Designing a nanobody against hemerythrin

The target is a hemerythrin from Betaproteobacteria. Its site is a mostly helical surface where nonpolar and aromatic side chains lie among charged ones.

Target sequence: MLTVLYDEPAQARMPSPEPGDVDATHQALAELIEGLIQADSAAFASRFAALLALMRLHIAEEGGLMRASRYPGIAEHEGEHHRVLGELVQLNLSLKKHGRVALARAYVKEGLAPWFDLHMATMDAALTAHLARAA

Starting nanobody, the binder: QVQLQESGGGLVQAGGSLRLSCAASRSTLIPLVTNWYRQPPGMQRELVATIDRDGDTDYADSVKGRFTISRDRARNTVYLQMNSLKPEDTGVYYCNADYLNRALGRIEDYWGQGTQVTVSS

Every structure and outcome here is computed, with no measurement behind it. Numbering runs sequentially along each chain and follows no antibody scheme. Each mutant is made from and compared with the working design, the best so far, and its substitutions carry forward only if it improves on that design.

1. Binder Asn96 grazes target Arg100, while binder Leu100 rests on target Tyr107 and Glu110. Binder Ile107 meets target Leu91, Leu103 and Tyr107, and its backbone hydrogen-bonds to Glu87. Do N96D, L100E and I107H, all in CDR3, make a weaker binder? Result: Yes, a far weaker one is predicted. No reliable bound arrangement emerges, perhaps because polar groups replace nonpolar packing.

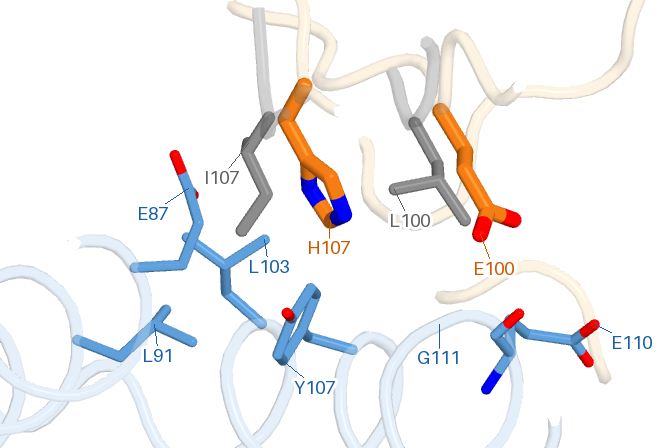
I107H and L100E overlaid on the earlier pose near target Leu91, Tyr107 and Glu110, with old side chains gray, new ones orange and target residues blue. Dashes in these pictures mark polar contacts in a single prediction; some don't hold up in repeat predictions, and the text doesn't count them.

2. Binder Leu29 has no lasting contact, Leu100 lies against target Tyr107 and Glu110, and binder Leu104 brushes target Arg83. Is the L29Q, L100F, L104I mutant tighter or looser? Result: Tighter, as modelled, and it becomes the working design. Phe100 meets target Tyr107 and Gly111, and binder Arg106 gains a salt bridge to target Glu87. Contacts at 29 and 104 are unchanged, so aromatic packing is a plausible cause, though it is not isolated.

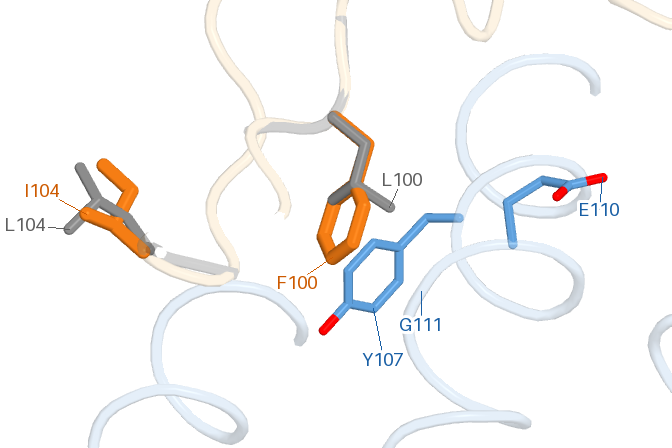
L100F and L104I with target Tyr107, Glu110 and Gly111.

3. Binder Val33 sits against target Ala102 and Leu103. Binder Asn35 just reaches target Arg100, with which binder Asp98 forms a salt bridge while also touching target Leu103. How would a mutant carrying V33Y, N35D and D98W fare? Result: Likely far worse. It finds no convincing placement, possibly because bulky rings crowd the surface and the salt bridge is gone.

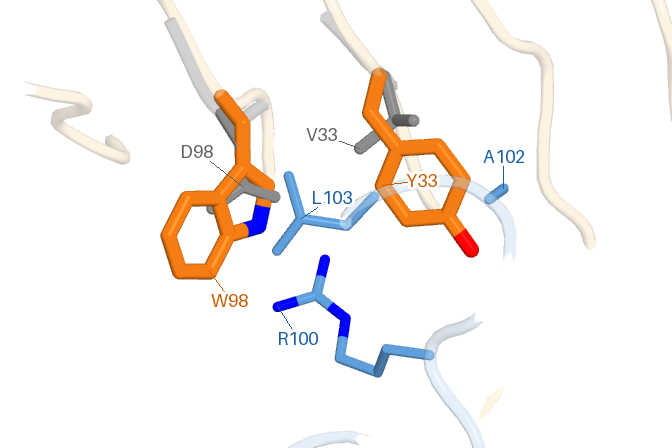
V33Y and D98W overlaid on the earlier pose near target Arg100, Ala102 and Leu103.

4. Binder Asp98, in CDR3, pairs with target Arg100. Is D98N alone worth making? Result: Probably not; binding is predicted to fall sharply, leaving no dependable complex. Asparagine keeps nearly the same shape without the charge, which suggests that the salt bridge anchors the interface.

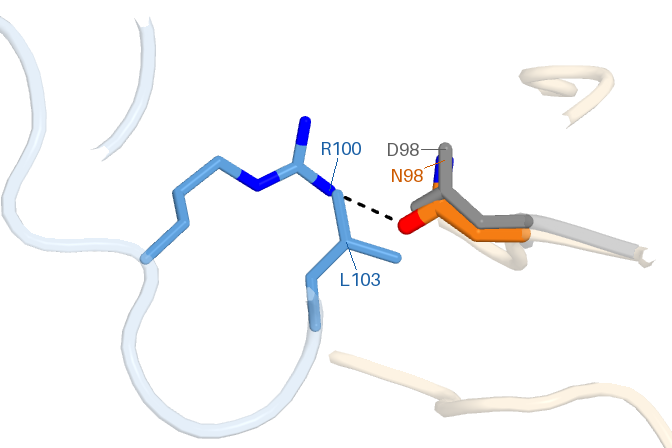
D98N with target Arg100 and Leu103.

5. Binder Leu32, in CDR1, nestles among target Leu103, Ala106, Tyr107 and Glu110. Is L32K deleterious? Result: Yes, severely so in the prediction, and the binder has no settled position. Burying a charge in this largely nonpolar patch probably costs more than target Glu110 could repay.

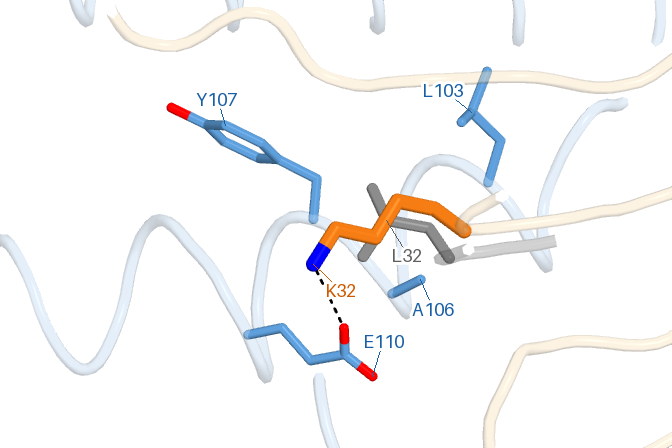
L32K with target Leu103, Ala106, Tyr107 and Glu110.

6. Binder Asp56 has no stable partner, Ile104 skims target Arg83, and the backbone of binder Gly105 hydrogen-bonds to that arginine. Is the D56R, I104T, G105L mutant worse at binding? Result: No, it is computed to be better, and all three substitutions are kept. Leu105 contacts target Glu80, Val84 and Trp115, with a backbone hydrogen bond to Tyr107, while binder Thr104 takes over the bond to Arg83. Binder Asn35 and Thr50 engage target Arg100 and Ala102, respectively. These gains seem to outweigh the costs: binder Arg106 loses its salt bridge, Arg56 nears the like charges of target Arg105 and Lys109, and binder Asp54 nears target Glu110.

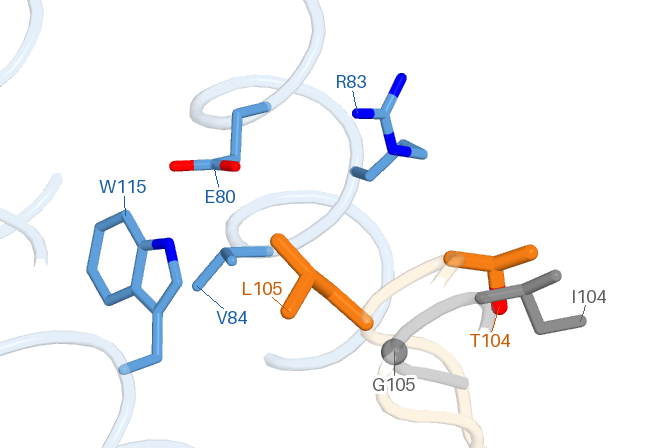
G105L and I104T with target Glu80, Arg83, Val84 and Trp115.

7. Binder Arg56 lies near target Arg105 and Lys109, binder Asp98 pairs with target Arg100, and binder Phe100 covers target Tyr107 and Gly111. Do R56K, D98T and F100A weaken binding? Result: Yes, a large loss is predicted, with no credible docking. Losing the charge at 98 could suffice, as D98N suggests, and removing the ring may add to it.

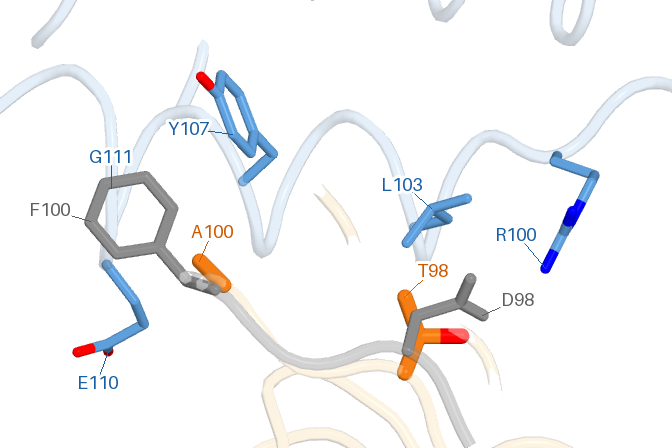
D98T and F100A with target Arg100, Leu103 and Tyr107.

8. Binder Leu105, in CDR3, touches target Glu80, Val84 and Trp115, and its backbone bonds to Tyr107. Does L105H make binding tighter or looser? Result: Tighter by prediction, giving a new working design. His105 lies against target Arg83, Val84, Glu87, Tyr107 and Trp115 and hydrogen-bonds to Tyr107. A compact polar ring probably suits this partly charged, partly aromatic pocket.

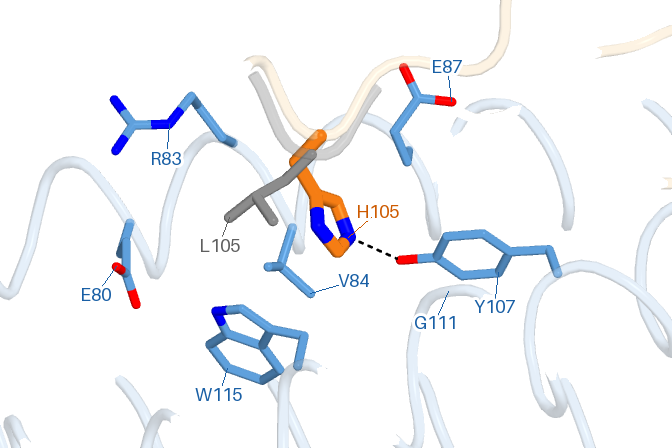
L105H with target Arg83, Val84, Glu87, Tyr107 and Trp115.

9. Binder Val33 contacts target Ala102 and Leu103, binder Asp98 holds target Arg100, and binder His105 occupies its pocket. How would V33D, D98F and H105Y fare together? Result: Likely much worse, with no trustworthy bound structure. The missing salt bridge and a charge facing nonpolar residues are both suspects, so the tyrosine cannot be judged separately.

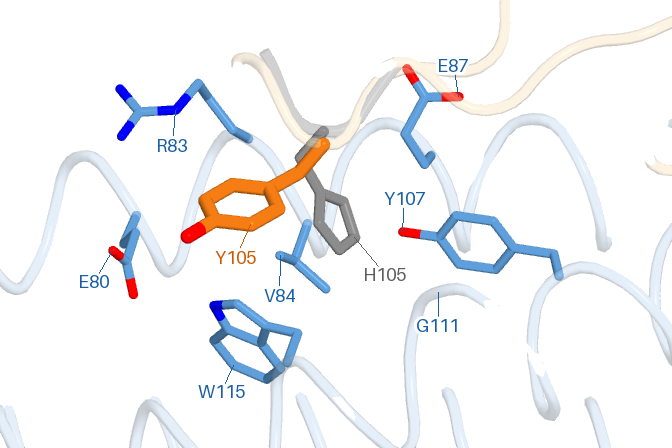
H105Y with target Val84, Glu87, Tyr107 and Trp115.

10. Binder Arg53 forms a salt bridge with target Glu110, whose backbone accepts a hydrogen bond from binder Arg102. Binder Ile107 leans on target Leu91, Leu103 and Tyr107. Are R53I, R102P and I107R worthwhile? Result: Probably not; binding is predicted to fall. Ile53 still touches Glu110 but cannot pair with its charge, and Pro102 loses steady contact. Binder Arg107 keeps the packing partners and adds a salt bridge to target Glu87, apparently too little compensation.

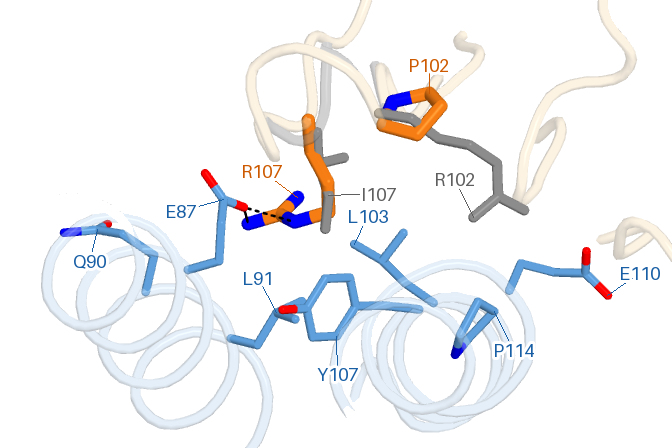
I107R and R102P with target Glu87, Leu91, Tyr107 and Glu110.

11. Binder Thr50 now only grazes target Ala102. Binder Phe100 and Ile107 both touch target Tyr107, with Ile107 also reaching target Leu91 and Leu103. Are T50G, F100I and I107L deleterious? Result: Yes, strongly, as modelled. Gly50 loses contact, Ile100 trades target Gly111 for Glu110, and binder Leu107 misses target Leu103. Binder Leu32 parts from target Leu103 and Tyr107, while binder His105 loses target Val84 but gains a backbone bond to Arg83. Changes of shape seem to loosen packing across the interface.

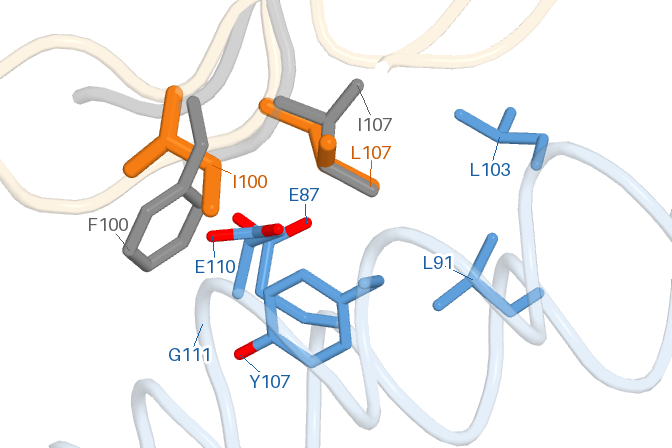
I107L and F100I with target Leu91, Leu103, Tyr107 and Glu110.

12. Binder Leu32 fills the patch around target Ala106, binder Arg53 pairs with target Glu110, and binder His105 bonds to target Tyr107. Is the L32V, R53H, H105F mutant worse than the working design? Result: Yes, far worse by computation, and its placement is uncertain. Shorter reach at 32, a lost salt bridge and a ring without hydrogen-bonding atoms could each contribute.

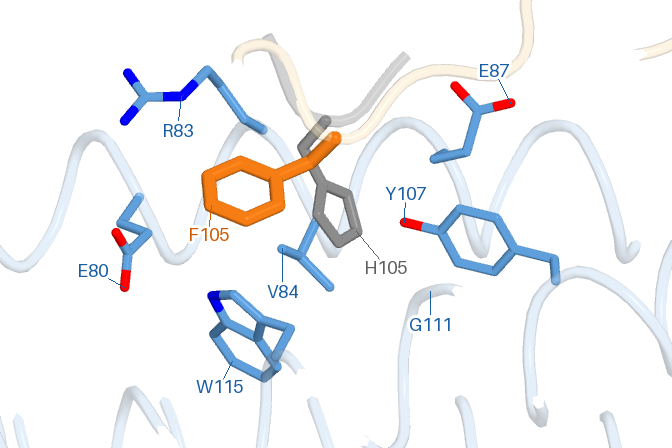
H105F with target Val84, Glu87, Tyr107 and Trp115.

13. Binder Leu32 sits in that same patch, Asp54 pairs with target Lys109 near Glu110, and binder Arg106 again has its salt bridge to target Glu87. Do L32Y, D54N and R106I make a weaker binder? Result: Yes, it is expected to be much weaker, with no well-defined complex. Tyrosine may be too large, and neither of the other new side chains can form a salt bridge.

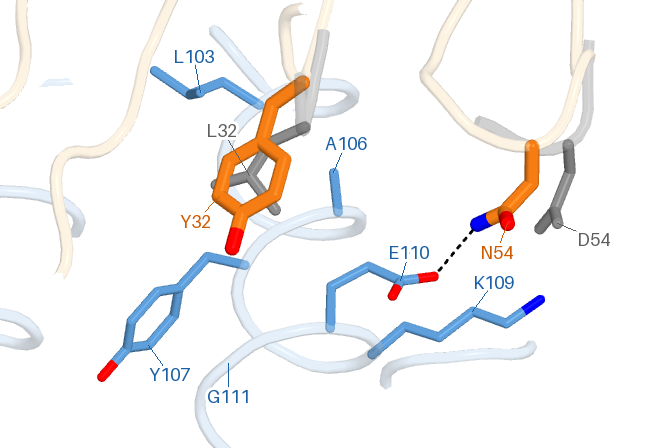
L32Y and D54N with target Ala106, Tyr107, Lys109 and Glu110.

14. Binder Phe100 rests on target Tyr107 and Gly111. Is the F100M mutant tighter or looser? Result: Looser, as predicted. Met100 keeps both partners and adds target Glu110, but binder His105 loses its packing against target Arg83 and Tyr107, along with its hydrogen bond. The rigid phenyl ring may help organize the neighboring pocket.

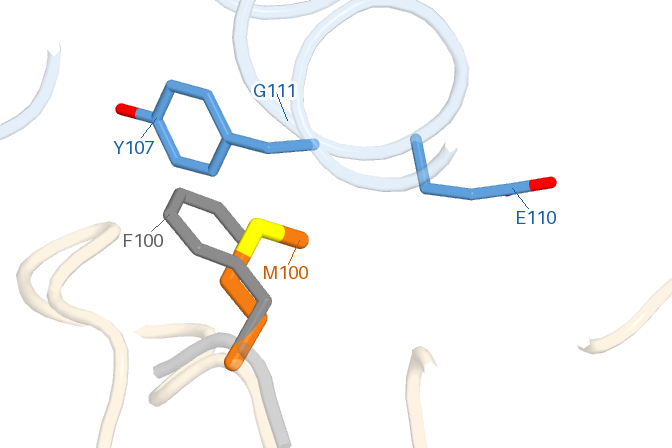
F100M with target Tyr107, Glu110 and Gly111.

15. Binder Arg102, in CDR3, hydrogen-bonds to the backbone of target Glu110. How would R102K fare? Result: Likely about on par, so the working design stays. Lys102 makes no persistent contact, which suggests that this bond contributes little.

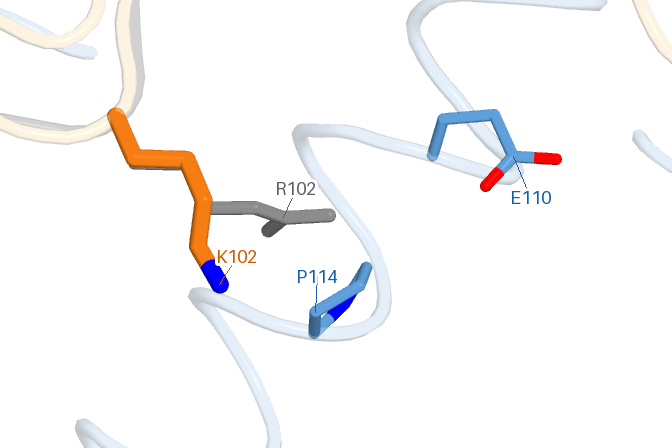
R102K with target Glu110 and Pro114.

The best design is mutant 8, which carries L29Q, D56R, L100F, L104T and G105H relative to the start. It is predicted to bind far better than the starting nanobody, with a confidently modelled interface.

Final sequence: QVQLQESGGGLVQAGGSLRLSCAASRSTQIPLVTNWYRQPPGMQRELVATIDRDGRTDYADSVKGRFTISRDRARNTVYLQMNSLKPEDTGVYYCNADYFNRATHRIEDYWGQGTQVTVSS

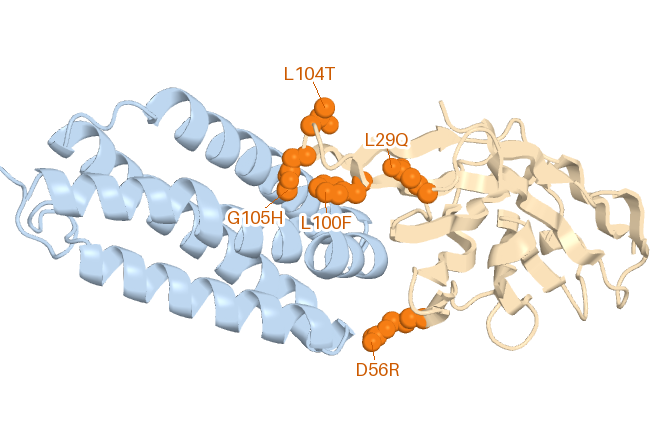
The final complex, with the target pale blue, the binder pale orange and side chains that differ from the start as orange spheres.

For this target, the predictions favor a closely fitted nonpolar center with charged partners around it. Binder Leu32, Val33, Phe100 and Ile107 cover the surface around target Leu103 and Tyr107. Single substitutions give the clearest guidance on the binder: a negative charge at 98 facing target Arg100, leucine over lysine at 32, phenylalanine over methionine at 100, and histidine over leucine at 105, where it both packs and hydrogen-bonds.

Binder Arg53, Asp54 and Arg106 pair with target Glu110, Lys109 and Glu87, respectively, although their individual worth is untested. Binder position 102 tolerates lysine. The predictions argue against neutralizing Asp98 or placing a charge at 32, and they suggest caution in reshaping several packing residues at once, even when the replacements remain nonpolar.